Engineer: The site on this target, KDO 8-P phosphatase from [Clostridium] aminophilum, mixes aromatic side chains with acidic and basic ones. How does a nanobody cover the greasy parts while accommodating the charges?

The target sequence is: MMEKIELIVFDIDGVLTDGCITVDADGNELKRINLKDVDAIFELHRRGVRLAAITGEDTRIVDWFEQRFPWEYFYRGNKEKLETLKRIEKDSGVSAKNIAYIGDGKYDVEPLRYAGKGFCPANAIDSARSAADVVLQKNGGEGCIWELIDYLDKKRPCVKALSKTPRWFGVGSAFAGFLVYKVIKVLVRRYQMKRFWKRLY

The starting nanobody is: QVQLQESGGGLVQAGGSLRLSCAASGNIFRFWLMGWYRQAPGKEREFVAAIFRDGIIRYADSVKGRFTISRDNAKNTVYLQMNSLKPEDTAVYYCASGPLRYWGQGTQVTVSS

Folding the sequences together gives this model.
């Protein structure tokens, strides 16, 4: 049984951005945000999902991020992300089991494990990917936040990396077919593991 | 910078009503959230209600159906209409803006039984 996500906590760089800085000849640093991710954040807000952010950066560009979106909590210059996530849990009254965290880097590993549901973009570092419950299909800054909407709508279970569930398990599938579906899911997971270490493919 | 001033608190009998006001100076639309929080003696501050720049409103479960948050953009003011007041609503009520960046000084609400 899946717990309801009531609050989502975001890392900024490498999640809402591609994790890059563009530097011009005068030394100005620029970041790029994907408008599909902007739309996704506002859709989460319209659905009543509460929003928070924790970033290790504390520069003038962070002012823009803080002011752009309907955050209830926003922590900047903060690399003690687990302690901060626990503070958000306490202050919001939302239990960790109902909190999602999305992050991509080394400071996100602990919060990813602590949150009721941890998400990371496809290009997160290996330790963040291992800590997350869900590895998203898109990279940070490339529209991956909309996948959180898809997750809430249950459109794309995160176990589909190699194959989809068979069509005859679609909406209204009889429970008599449920056992076959579970066996196929197990074999798909084993196939994904074998592809990682296979001799020939 | 935003400065916030609450008013409208006072003493009221249980079942009564009060309307709190939060007058803002500066650009209140710099941040998306304007909200009300309260703190009873010996307790932690708790969320009461919020209104966002796009008109979305949230309430704590304990006040739903009794309290109404609203705003008047022309007056730079956010309101909290409190009906069917209970002794448990006794607290100092604070107005807040942004992700809890700016706070007023608070206004006392006391509900006698």
């Amino acid at each position: 049984m899946m717990e309801k996500i009531e609050l989502i906590v975001f890392d900024i760089d490498g999640v809402l951005t591609d994790g890059c800085i563009t530097v011009d000849a005068d030394g100005n640093e620029l970041k790029r945000i994907n408008l599909k991710d902007v739309d996704a954040i506002f859709e989460l807000h319209r659905r009543g999902v509460r929003l928070a952010a924790i970033t290790g950066e504390d520069t003038r560009i962070v002012d823009w991020f803080e002011q752009r979106f309907p955050w209830e909590y926003f922590y900047r210059g903060n690399k003690e992300k687990l302690e901060t996530l626990k503070r958000i849990e306490k202050d919001s009254g939302v239990s960790a089991k109902n909190i999602a965290y999305i992050g991509d880097g080394k400071y996100d590993v602990e919060p990813l494990r602590y949150a009721g549901k941890g998400f990371c973009p496809a290009n997160a570092i290996d330790s963040a990917r291992s800590a997350a419950d869900v590895v998203l299909q898109k990279n940070g800054g490339e529209g991956c936040i909309w996948e959180l909407i898809d997750y809430l709508d249950k459109k794309r279970p995160c176990v589909k990396a190699l194959s989809k569930t068979p069509r005859w398990f679609g909406v209204g599938s009889a429970f008599a077919g449920f056992l076959v579906y579970k066996v196929i899911k197990v074999l798909v997971r084993r196939y994904q593991m074998k592809r990682f270490w296979k001799r020939l493919y | 910078q935003v400065q916030l001033q609450e008013s409208g608190g006072g003493l009221v009998q249980a079942g009564g009503s009060l309307r709190l006001s939060c007058a803002a100076s500066g650009n209140i639309f710099r941040f998306w959230l304007m909200g009300w929080y309260r703190q009873a003696p010996g307790k932690e501050r708790e969320f009461v209600a919020a209104i966002f720049r796009d008109g979305i409103i949230r309430y704590a479960d304990s006040v739903k159906g009794r309290f109404t948050i609203s705003r008047d953009n022309a007056k730079n003011t956010v309101y909290l209409q409190m009906n069917s007041l209970k002794p448990e609503d006794t607290a100092v009520y604070y107005c807040a803006s942004g992700p809890l960046r700016y706070w007023g000084q608070g206004t006392q609400v006391t509900v006698s039984s």

Analyst: The structures and effects I describe come from a prediction model, so real binding may differ. Numbering is sequential along each chain. Each round is compared with the parent, the best design so far.

Engineer: Binder F52 rests against target H45 and P70, R58 hydrogen-bonds to H45 and touches G48, and R101 forms a salt bridge with E66 near the like-charged R76. Does F52Y, with the others written as F52→Y + R58→N + R101→N, make a weaker binder?

Analyst: Yes, predicted weaker. Y52 keeps both partners, but N58 has no steady contact, N101 only grazes target F74, and binder R30 and F31 lose their contacts. The shorter asparagines probably cannot reach the arginines' partners.

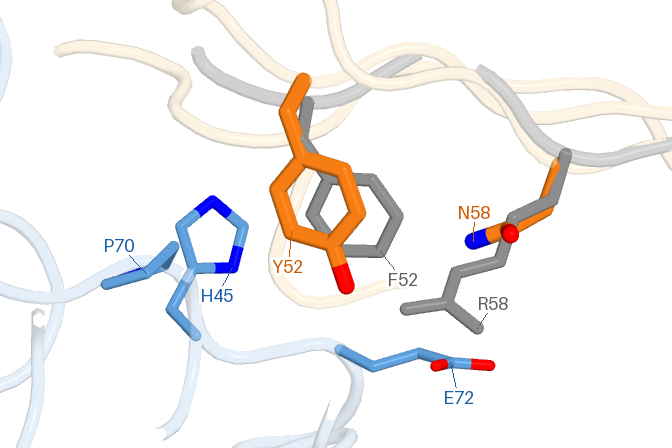
F52→Y and R58→N near target H45, P70 and E72, with old side chains gray, new ones orange and target residues blue. These views use one predicted model apiece and draw its polar contacts as dashes; only those that persist from model to model count as bonds in the text.

Engineer: Binder F52 and I56 both lean on target H45, and L100 on Y73. Would F52→I + I56→D + L100→I strengthen the grip?

Analyst: No, the predicted grip is far weaker. The model cannot place this binder reliably. Losing a ring and adding a charge beside H45 may both hurt.

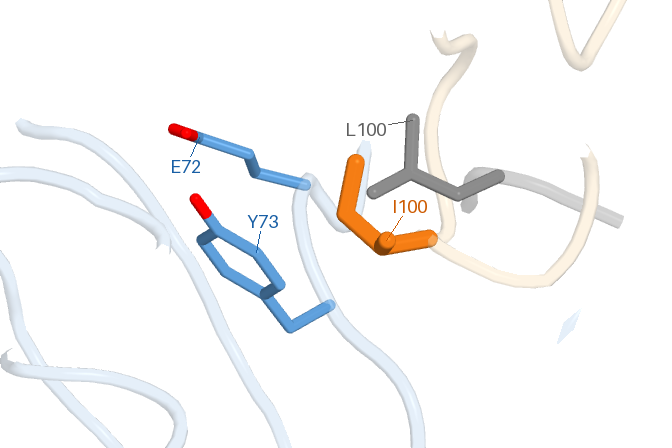
L100→I beside target E72 and Y73.

Engineer: How would F52→L + I56→A, at those same H45 contacts, alter engagement?

Analyst: Predicted engagement weakens greatly, with no dependable binding arrangement. Both replacements are nonpolar, so I suspect this patch needs size and shape as well as hydrophobicity.

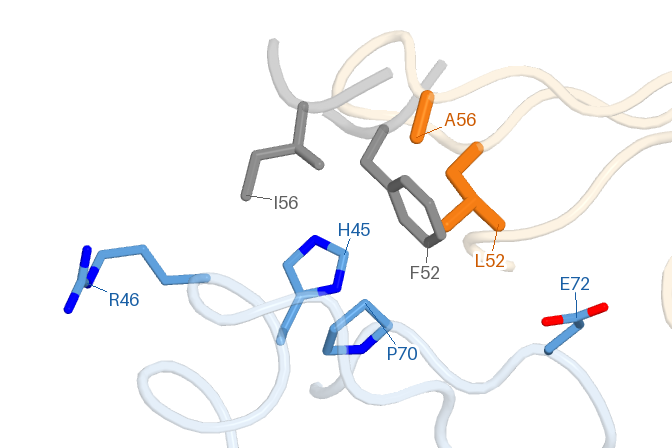
F52→L and I56→A near target H45, R46, P70 and E72.

Engineer: Binder R30 touches target Q67, R58 bonds to H45, and R101 pairs with E66. Is R30→S + R58→F + R101→K likely to gain or lose affinity?

Analyst: Likely to lose a great deal, and its placement is uncertain. Phenylalanine cannot supply R58's hydrogen bond, but the three changes cannot be separated.

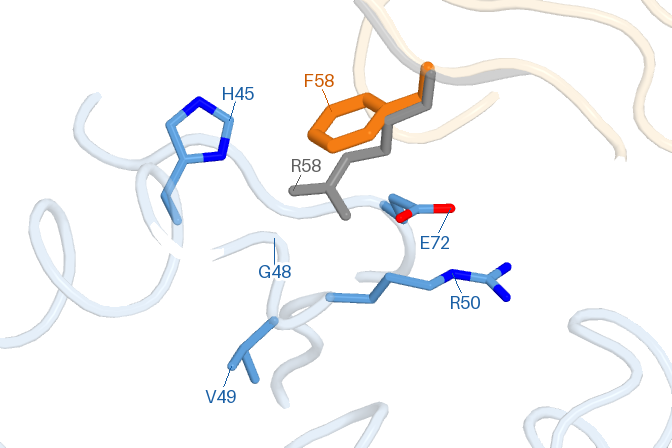
R58→F near target H45, G48, R50 and E72.

Engineer: Any binding penalty from R30→L + R101→K, replacing the arginines at target Q67 and E66?

Analyst: None predicted, and no bonus, so the parent stays. L30 and K101 only brush those partners. Binder F31 loses E66, while W32 gains contact with R68. The salt bridge appears dispensable.

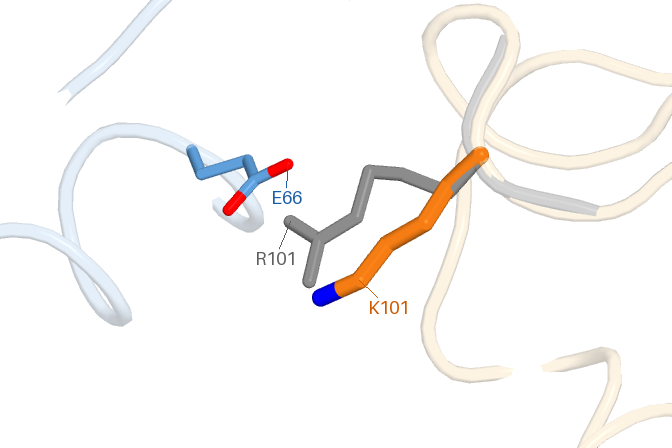
R101→K beside target E66.

Engineer: Binder W32 nestles against target F42, F69 and P70 and hydrogen-bonds to the Q67 and R68 backbone. L33 touches E72, and F52 covers H45 and P70. Does W32→V + L33→D + F52→K undermine what the parent does well?

Analyst: Yes, severely in the prediction, and no credible complex emerges. Two aromatic rings disappear and an acid arrives near E72, all plausible costs.

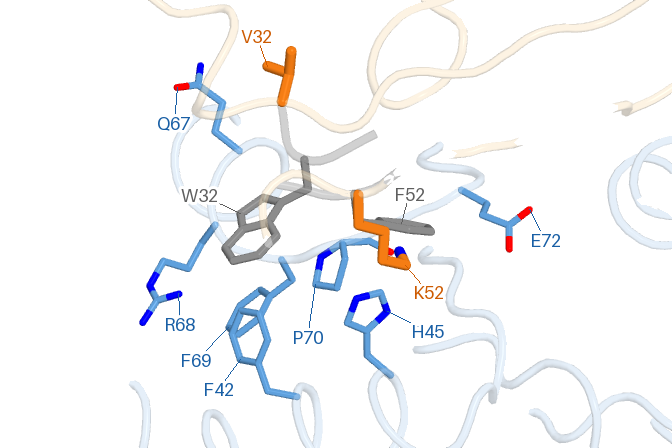
W32→V and F52→K near target F42, H45, F69 and P70.

Engineer: Does W32→R + R101→Y, changing the binder's contacts with the F42 patch and E66, weaken binding?

Analyst: Yes, predicted binding is far weaker, with no settled position. Arginine can donate hydrogen bonds, but its charge probably suits that nonpolar patch poorly.

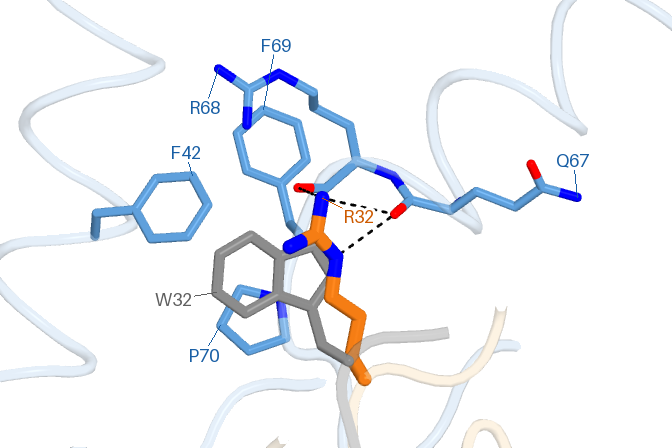
W32→R near target F42, Q67, R68, F69 and P70.

Engineer: Binder P99 fits against target E66, W71, Y73 and F74, and R101 pairs with E66. Would P99→F + R101→A tighten the grip?

Analyst: No, the modelled grip loosens. F99 retains only E66, A101 has no lasting contact, and binder R30 loses Q67. Proline's compact ring and restricted backbone may be what fits CDR3 against the target's aromatics.

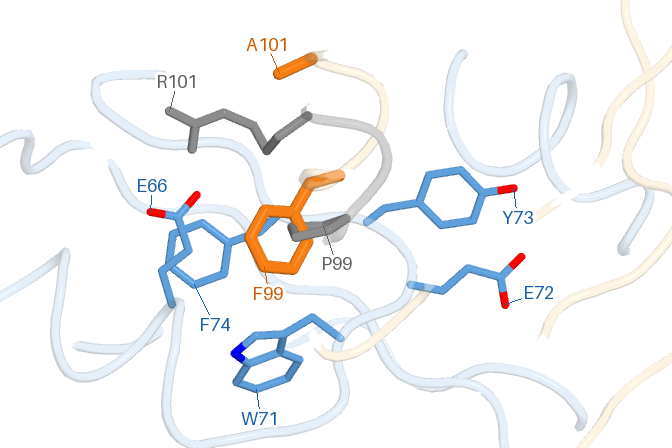
P99→F and R101→A near target E66, W71, Y73 and F74.

Engineer: Binder W32 meets target F42 and F69, and P99 meets Y73 and F74. What would W32→F + P99→L do to engagement?

Analyst: It weakens sharply in the model, leaving no trustworthy contacts to read. Phenylalanine lacks tryptophan's ring NH donor and leucine lacks proline's rigidity; either could matter.

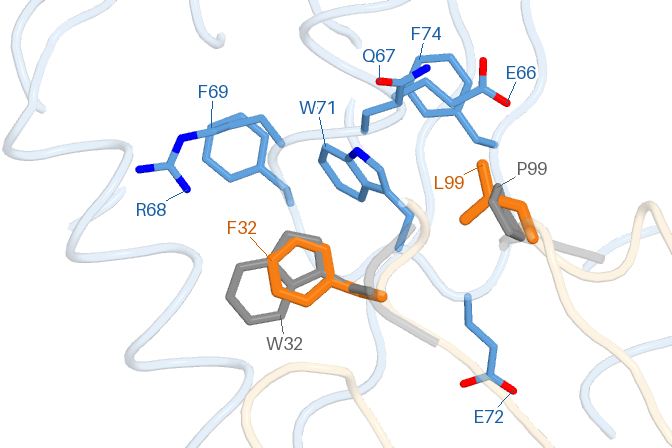
W32→F and P99→L near target Q67, F69, W71 and F74.

Engineer: Binder R30 touches target Q67, D54 hydrogen-bonds to H45, and I56 lies against H45. Should R30→Q + D54→N + I56→L gain or lose affinity?

Analyst: It is expected to lose affinity. Q30 only skims Q67, but N54 keeps the hydrogen bond and L56 touches both H45 and R46. These contacts do not explain the decline.

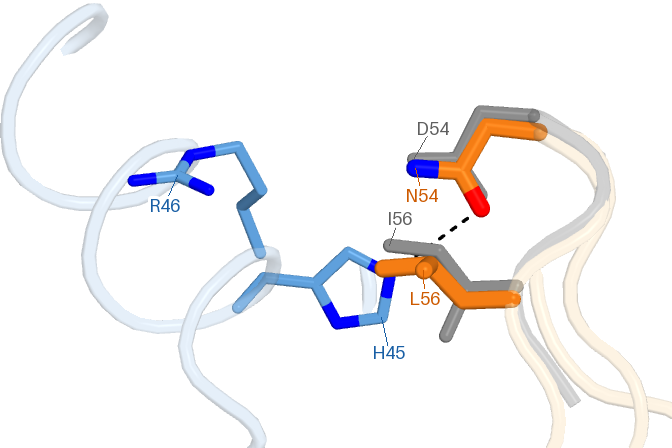
I56→L and D54→N beside target H45 and R46.

Engineer: Binder F29 has no steady target contact, while R58 reaches H45 and G48. Any penalty from F29→S + R58→H?

Analyst: None; it is a predicted bonus, and this becomes the parent. S29 makes no steady contact either. H58 gives up the H45 bond and sits against G48 and R50. In the binder's framework, Y37 now hydrogen-bonds to target Y73 and F47 meets R50, while binder R30 and F31 lose their hold. A mostly neutral histidine may suit R50 better than another arginine, though S29 could contribute indirectly.

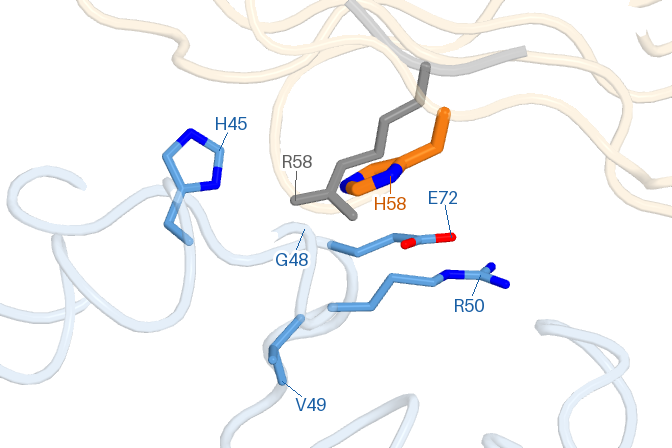
R58→H near target H45, G48, R50 and E72.

Engineer: Binder W32 still occupies the F42 patch, H58 touches G48 and R50, and R101 pairs with E66. Does W32→F + H58→Y + R101→F undermine this parent?

Analyst: Yes, predicted binding falls steeply and the docking is unresolved. W32→F has now appeared in two large declines, which casts suspicion on it without isolating it.

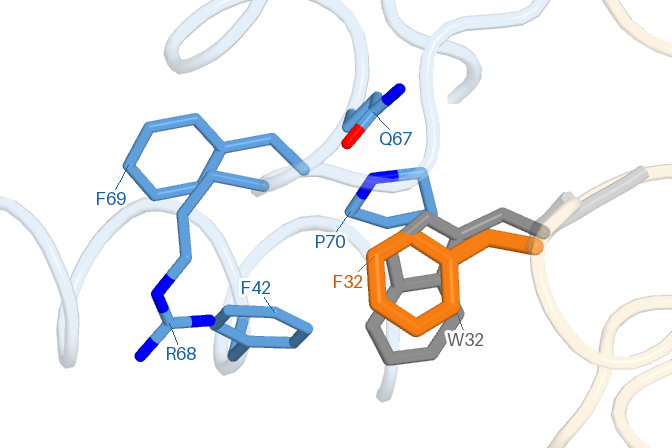
W32→F near target F42, Q67, R68, F69 and P70.

Engineer: Binder R30 now only grazes target Q67, L33 rests on E72, and R101 retains its E66 bridge. Does R30→S + L33→V + R101→K make a weaker binder?

Analyst: No, a far stronger one by prediction, and it becomes the parent. S30 and K101 have no steady contacts, V33 lightly touches W71 and E72, and binder W32 gains a hydrogen bond to the target's F69 backbone. Smaller neighbours may let W32 settle better, but no single change can take credit. R30→S + R101→K also appeared in the poorly scoring round with R58→F, so context evidently matters.

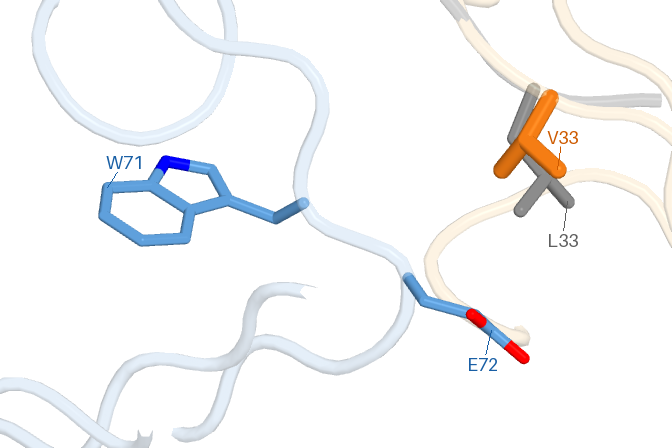
L33→V beside target W71 and E72.

Engineer: Binder W32 now bonds to the target backbone at Q67 and F69, D54 bonds to H45, and L100 touches Y73. Would W32→F + D54→R + L100→D strengthen the grip?

Analyst: No, the computed grip is much weaker, with no convincing placement. Possible costs include losing the tryptophan's donor, reversing the charge beside H45 and putting an acid against Y73.

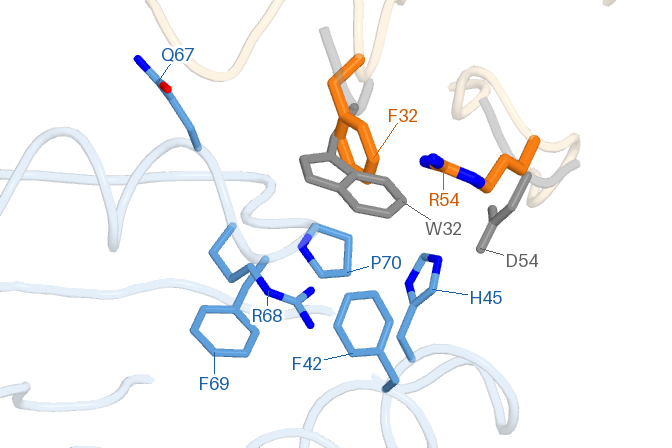
W32→F and D54→R near target F42, H45, Q67 and F69.

Engineer: Binder V33 brushes target W71 and E72, F52 covers H45 and P70, and I56 adjoins H45. How would V33→I + F52→R + I56→Y affect engagement?

Analyst: Predicted engagement drops heavily, and the binder's position is unclear. A charge at 52 or extra bulk at 33 and 56 could spoil the fit.

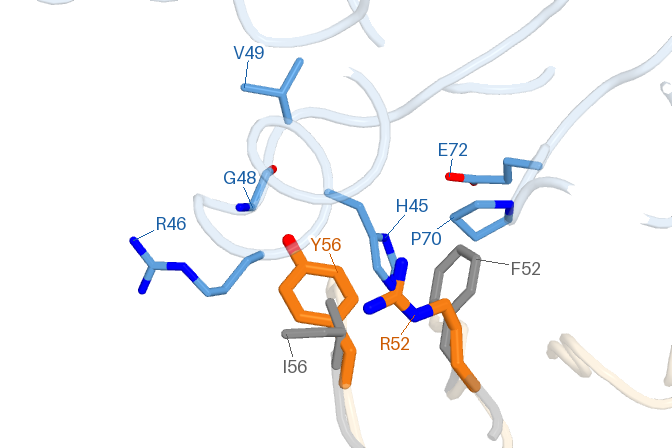
F52→R and I56→Y near target H45, R46, P70 and E72.

Engineer: Binder F52 lies against target H45 and D54 hydrogen-bonds to it. Is F52→L + D54→L likely to gain or lose affinity?

Analyst: Likely to lose heavily, again without a reliable complex. Leucine offers neither a flat ring nor a hydrogen-bonding side chain, and H45 probably benefits from both.

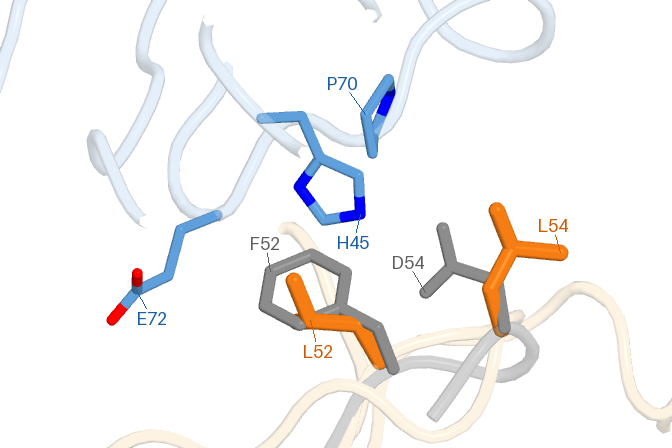
F52→L and D54→L near target H45, P70 and E72.

Engineer: Which design comes out best overall?

Analyst: The one carrying F29→S + R30→S + L33→V + R58→H + R101→K. It is predicted to bind far better than the start, with a confidently modelled interface.

Its sequence is: QVQLQESGGGLVQAGGSLRLSCAASGNISSFWVMGWYRQAPGKEREFVAAIFRDGIIHYADSVKGRFTISRDNAKNTVYLQMNSLKPEDTAVYYCASGPLKYWGQGTQVTVSS

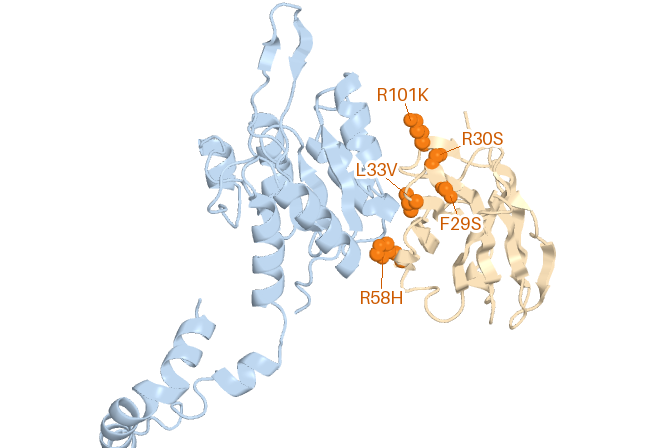
The whole final complex, with the target pale blue, the binder pale orange and side chains that differ from the start as orange spheres.

Engineer: So what does this target want from a binder?

Analyst: The predictions favor tryptophan at binder position 32, covering target F42, F69 and P70 while bonding to the backbone. Around target H45, they favor an aromatic at 52, a hydrogen-bonding aspartate at 54 and isoleucine at 56. Binder H58 and F47 meet target R50, while P99, L100 and Y37 gather around Y73. Binder E44, never varied, forms a salt bridge with K90.

Small side chains at 29, 30 and 33 accompany the predicted gains, and the salt bridge to E66 looks optional. Avoid replacing W32 or P99, removing the ring at 52, or putting charges on the nonpolar contacts. Every such variant is predicted to bind worse, although each carries other changes that may share the blame.